Mutational analysis of a nanobody designed against a BON domain-containing protein

The target was a BON domain-containing protein from Chloroflexota, or possibly one domain of it: MQYNREGLYHLITRALKRNTFTAAEDIEVVVLGEDILLLGSVSDADLIPEAVATVEAVAPFLHVYSQLRVRDERDQSVRA

The starting nanobody (VHH) was: EVQLVESGGGLVQAGGSLRLSCVASGITLGDNLNAWYRQPPGNERDWVATINSEGTAYADSVKGRFTVSRDNAKNTLYLQMNSLEPEDTATYYCWDNRYNIWGQGTLVTVSS

Predicted starting complex, target first:
Amino acid sequence: MQYNREGLYHLITRALKRNTFTAAEDIEVVVLGEDILLLGSVSDADLIPEAVATVEAVAPFLHVYSQLRVRDERDQSVRA
Amino acid sequence: EVQLVESGGGLVQAGGSLRLSCVASGITLGDNLNAWYRQPPGNERDWVATINSEGTAYADSVKGRFTVSRDNAKNTLYLQMNSLEPEDTATYYCWDNRYNIWGQGTLVTVSS
Repeated sequence: MQYNREGLYHLITRALKRNTFTAAEDIEVVVLGEDILLLGSVSDADLIPEAVATVEAVAPFLHVYSQLRVRDERDQSVRA
Repeated sequence: EVQLVESGGGLVQAGGSLRLSCVASGITLGDNLNAWYRQPPGNERDWVATINSEGTAYADSVKGRFTVSRDNAKNTLYLQMNSLEPEDTATYYCWDNRYNIWGQGTLVTVSS
């Protein structure tokens, strides 16, 4: 498969912007070969698997790793 | 048992350099995706640098000043930090993707 880091970054970023669930979220993408690291924060914990699935759908060879945080701490503040 | 242990932190003056080490035990770093993160006092953890078999990537704030590397013979991940600035003050953590584990961190304080 023909690949370059910048092209893959744009495809992934565009996929996240087209998904209405992830489009407004503060997601940074790091591309290192076939490894994709998702950074930043989301408003709801359910958006983490949504973002991962969105990126995985770009190409089957991608290995996606989430380091996303959930911004709304009220649901988790007592347990932290 | 699987463990990552950071060391090399300390107090350094602005413009100075430090080299952080992260020694892995119970796993082999090999070609794993490894990263350095940092947590400034009172703030959230920020990504610093990542390394895998394909190469390295850096946060814009450290690009050109920090270099991530690893020595598979010593099973150790490194972060060479040059031209340190007060905003680099943080606890630095290493991370391994295969086991999704973190070290306990090493504190770096940069004074002006």

The site comprised the target's strand residues Val30, Asp35, Leu37, Leu39 and Tyr65, a loop spanning Leu32 to Glu34, loop residues Met1, Gln67 and Arg69, and helical Arg5. Initially, the binder's CDR2 met the Leu32 loop, CDR1 and CDR3 met Tyr65, and the framework covered Val30, Leu39 and Arg69. Numbering is sequential along each chain and follows no antibody scheme. All structures and binding effects were computed with a predictive model, and none was measured.

The first variant, L33Y, changed a CDR1 leucine that rested against target Tyr65. Predicted affinity was far lower, and the binder could not be placed with confidence. The aromatic ring may have been too bulky for the space.

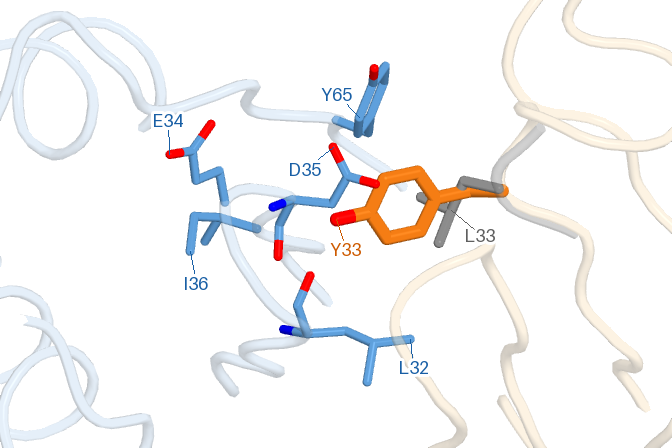
L33Y is overlaid on the earlier pose near target Leu32, Asp35 and Tyr65, with the old side chain gray, the new one orange and target residues blue. Dashes in these pictures mark polar contacts in a single prediction; only those that persist from model to model count as bonds in the text.

The next variant combined T50A, N52D and G55T in CDR2. Thr50 and Asn52 lay against target Leu32, which Gly55 only grazed, and Asn52 hydrogen-bonded to the Leu32 backbone and to target Asp35. The combination was predicted to strengthen binding and became the working design. All three new residues contacted Leu32, Asp52 hydrogen-bonded to the backbone of target Gly33, Glu34 and Asp35, and binder Ser53 gained a hydrogen bond to Glu34. A carboxylate suits a loop's backbone amides, which may have offset the like charges now close to Glu34 and Asp35, although this variant did not separate the mutations' contributions.

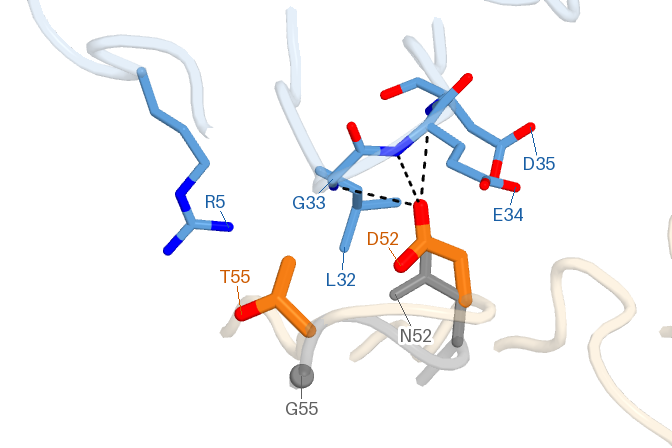
N52D and G55T are shown with target Arg5 and Leu32 through Asp35.

In CDR3, N97H replaced an asparagine that touched and hydrogen-bonded to target Tyr65. The mutation was predicted to be tolerated, with essentially no change, and was not kept. Histidine made the same contacts, which probably made it an even exchange.

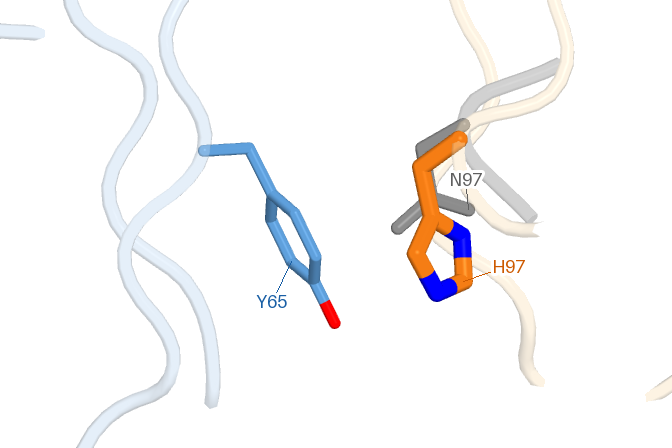
N97H is shown beside target Tyr65.

S53G removed the CDR2 serine that hydrogen-bonded to target Glu34. By the model, this variant was much less likely to bind. No reliable pose emerged, perhaps because glycine both lacks the hydroxyl and loosens the loop.

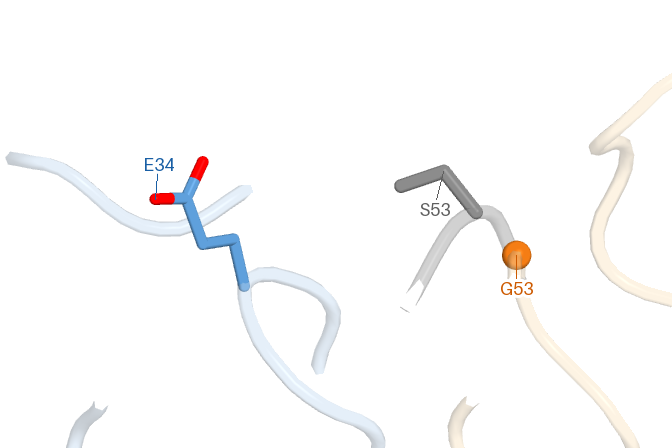
S53G is shown beside target Glu34.

D52R exchanged the binder aspartate that held the backbone of target Gly33 through Asp35. It was predicted to be severely damaging, and the binder's position became uncertain. Although arginine complements the nearby acids in charge, it is long and cannot accept hydrogen bonds from backbone amides, which likely mattered more.

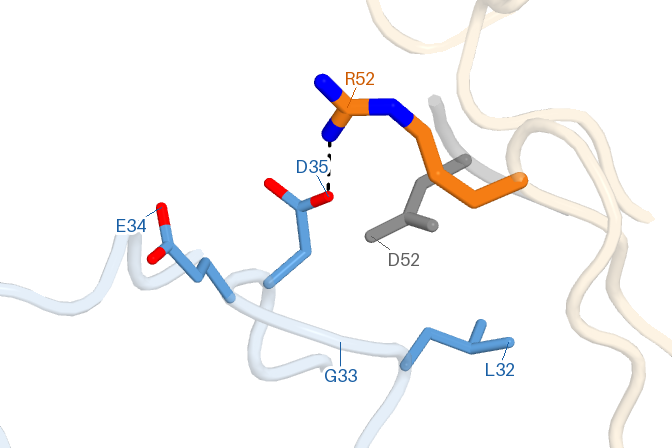
D52R is shown with target Leu32 through Asp35.

A50T restored the original threonine where binder Ala50 touched target Leu32. Predicted affinity fell sharply, leaving no dependable model of the complex. Threonine had been accommodated in the starting design, so its branched side chain may have conflicted with the arrangement adopted with Asp52 and Thr55 in CDR2.

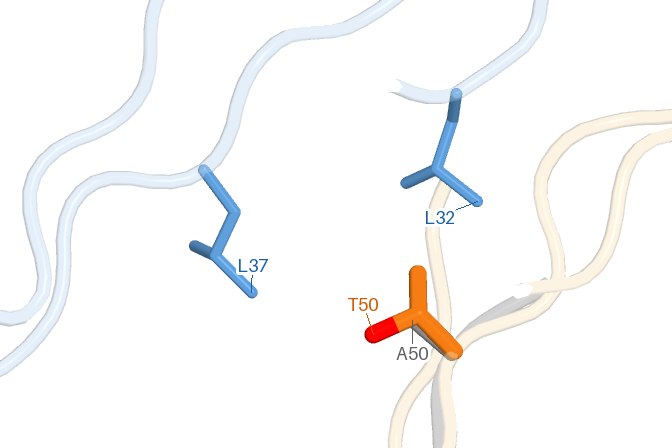
A50T is overlaid on the earlier pose near target Leu32 and Leu37.

D52L put leucine in place of the CDR2 aspartate bonded to the target loop. This was predicted to weaken binding greatly, and the docking was unresolved. Leucine branches much as aspartate does but is nonpolar, suggesting that shape could not substitute for hydrogen bonds.

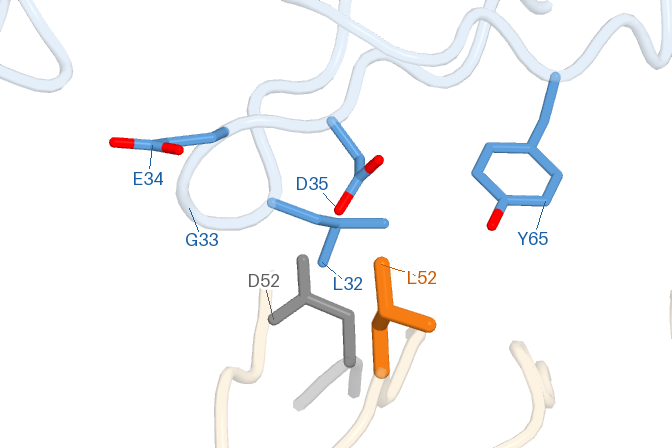
D52L is shown with target Leu32 through Asp35 and Tyr65.

L33I, A50S and N100D were introduced together. Binder Leu33 then contacted target Asp35 and Tyr65, Ala50 met target Leu32, and Asn100 in CDR3 brushed target Gln67. The model rated this variant far less likely to bind and gave it no trustworthy pose. Altered branching, a hydroxyl beside leucine or the added charge could each have been responsible.

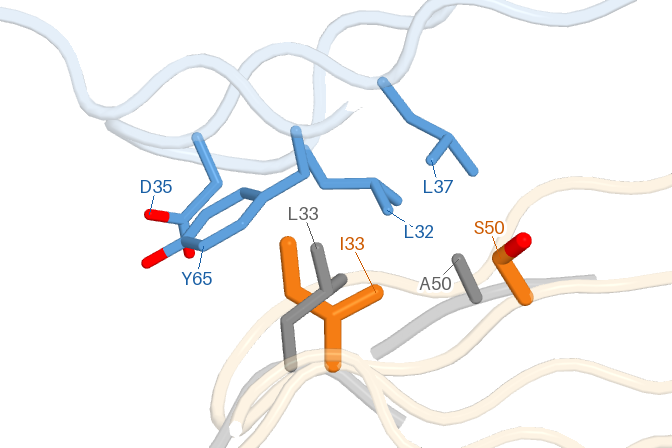
L33I and A50S are shown with target Leu32, Asp35, Leu37 and Tyr65.

W95M replaced a CDR3 tryptophan lying against target Leu37 and Gln67. Predicted affinity was much higher, and the variant became the working design. Met95 made only marginal contact with Gln67, and binder Asn97 lost its hydrogen bond to target Tyr65, so these contacts did not explain the gain. Removing the large ring possibly let the surrounding surfaces settle together.

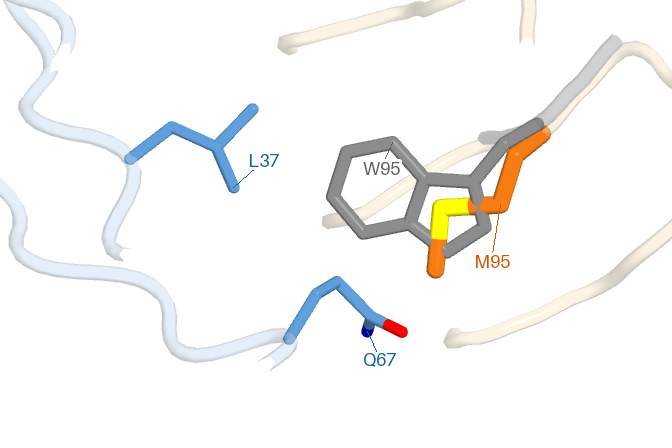
W95M is shown with target Leu37 and Gln67.

On this background, D52Q altered the binder aspartate that still gripped the backbone of target Gly33 through Asp35. The mutation was predicted to be highly damaging, with no well-defined complex. Glutamine can form hydrogen bonds, but it is longer and neutral and presumably fitted the loop poorly.

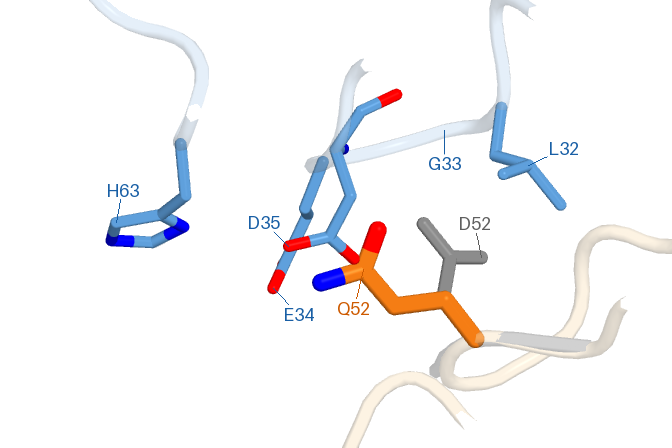
D52Q is overlaid on the earlier pose near target Leu32 through Asp35 and His63.

N97G removed the CDR3 side chain that leaned on target Tyr65. Binding was predicted to weaken markedly. Gly97 scarcely reached the tyrosine, while binder Asn100 gained a hydrogen bond to target Gln67. Lost packing or greater loop flexibility probably outweighed that bond.

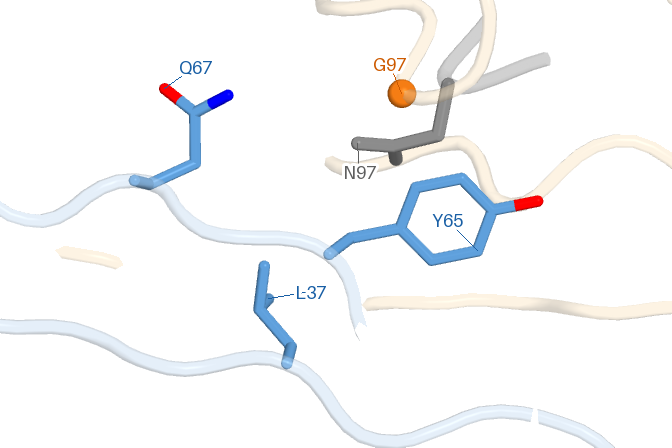
N97G is shown with target Leu37, Tyr65 and Gln67.

D52E added one methylene to the binder side chain bonded to the target loop's backbone. Predicted affinity dropped steeply, and no pose could be assigned reliably. Because the charge was preserved, the result pointed to a need for aspartate's short reach.

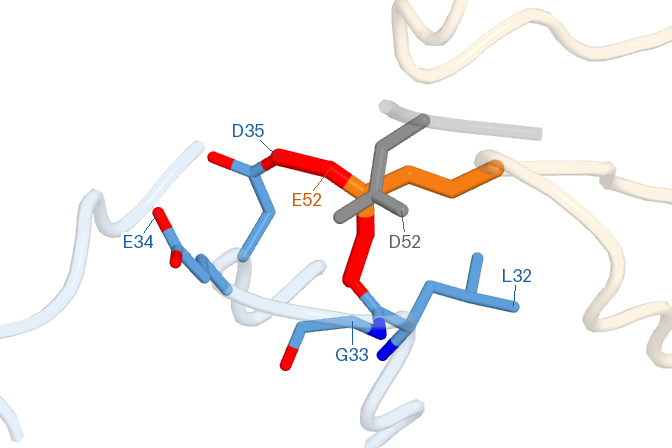
D52E is shown with target Leu32 through Asp35.

L33F changed the CDR1 leucine, by then surrounded by target Leu32, Asp35, Leu37 and Tyr65. The variant was much less likely to bind, according to the model. Phe33 kept those neighbours and binder Trp47 reached Leu37, but binder Tyr37 lost contact with target Leu39. As with tyrosine, the ring was probably too large, here shifting the framework on the target.

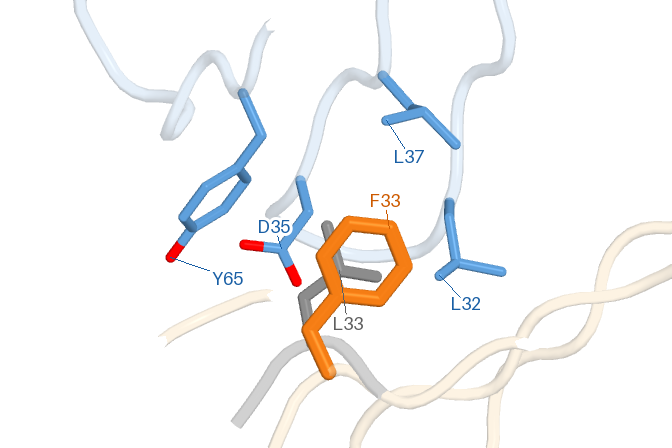
L33F is shown with target Leu32, Asp35, Leu37 and Tyr65.

Another CDR2 variant carried A50V, I51T and E54L. Ala50 contacted target Leu32, Ile51 only skimmed it, and Glu54 sat against target Gly33 and the like-charged Glu34. Together the mutations were predicted to weaken binding substantially. Val50 touched target Leu32 and Leu37, Leu54 kept its neighbours, and binder Trp47 and Asn97 gained hydrogen bonds to target Glu28 and Gln67, respectively. However, binder Tyr37 and Ala57 separated from target Leu39 and Leu32, and binder Thr55 lost a hydrogen bond to target Arg5. This rearrangement, attributable to no single mutation, apparently cost more than any relief of charge repulsion returned.

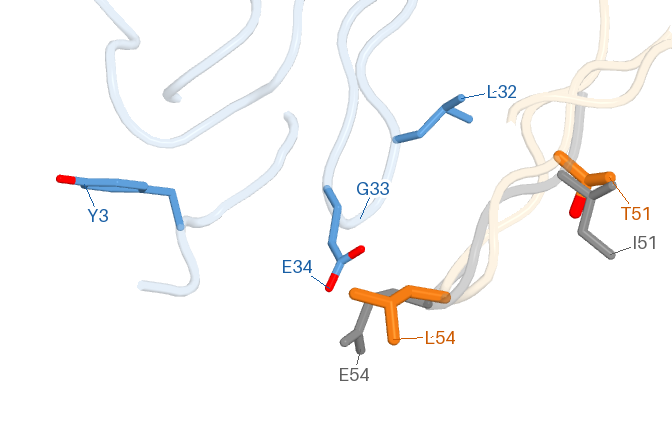
E54L and I51T are shown with target Tyr3 and Leu32 through Glu34.

L33V, I51A and S53H jointly altered the binder leucine nestled among target Leu32, Asp35, Leu37 and Tyr65, the isoleucine at the edge of Leu32, and the serine bonded to target Glu34. Predicted affinity was far lower. Val33 no longer reached Leu37, His53 touched Glu34 without a hydrogen bond, and binder Ala50 and Ala57 came away from Leu32. Both looser packing and the missing bond may have contributed.

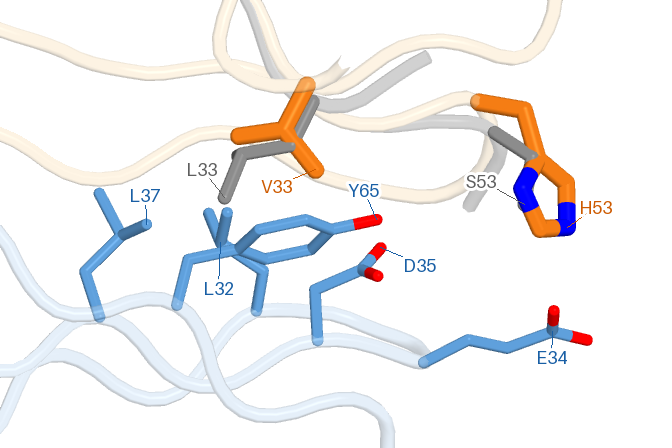
L33V and S53H are shown with target Leu32, Glu34, Leu37 and Tyr65.

N97H was then tested with Met95 in the binder, where Asn97 touched target Tyr65 without a hydrogen bond. This time it was predicted to be advantageous and was kept. His97 contacted both Tyr65 and target Leu37. Binder Thr55 traded its hydrogen bond with target Arg5 for one to the backbone of target Gly33, and binder Glu54 ceased to pack against that loop. Histidine may have used room beside Leu37 vacated by the tryptophan, which would explain why it had earlier made no difference.

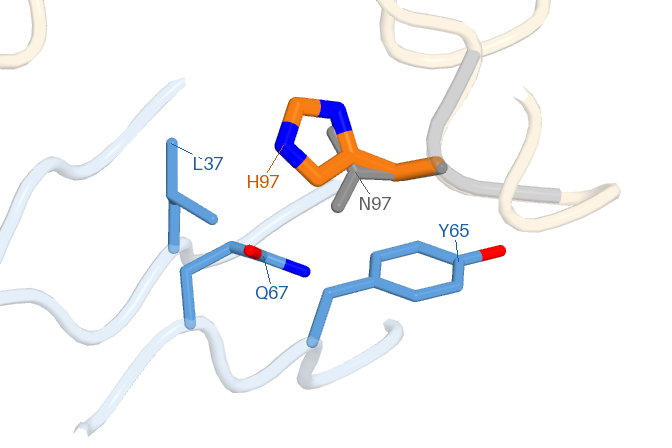
N97H is shown with target Leu37, Tyr65 and Gln67.

The best design carried T50A, N52D, G55T, W95M and N97H, with a confidently modelled interface and much higher predicted affinity than the start: EVQLVESGGGLVQAGGSLRLSCVASGITLGDNLNAWYRQPPGNERDWVAAIDSETTAYADSVKGRFTVSRDNAKNTLYLQMNSLEPEDTATYYCMDHRYNIWGQGTLVTVSS

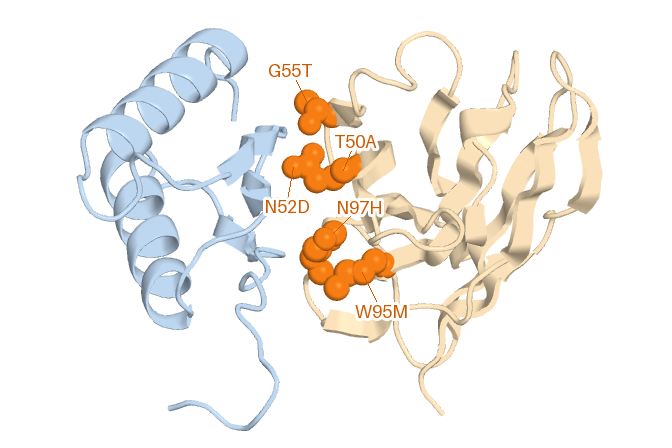
The final complex is shown with the target pale blue, the binder pale orange and side chains that differ from the start as orange spheres.

Overall, the predictions favored a binder that held the target's Leu32 to Asp35 segment with short polar side chains: Asp52 for the backbone and Ser53 for target Glu34. Around target Leu32 they favored a small Ala50, accompanied by Thr55 and Ala57, whose separate contributions were untested. Target Leu37 and Tyr65 were best covered by the binder's aliphatic Leu33 and the ring of His97, with methionine preferred to tryptophan at position 95. The unvaried framework supplied aromatic Tyr37 and Trp47 for the target's Val30 and Leu39 patch, and Glu44 for a salt bridge to target Arg69. The changes to avoid in the binder, by the model, were aromatic rings at 33, threonine at 50, longer or nonpolar side chains at 52, even one complementing the target's charge, and glycine at 53 or 97.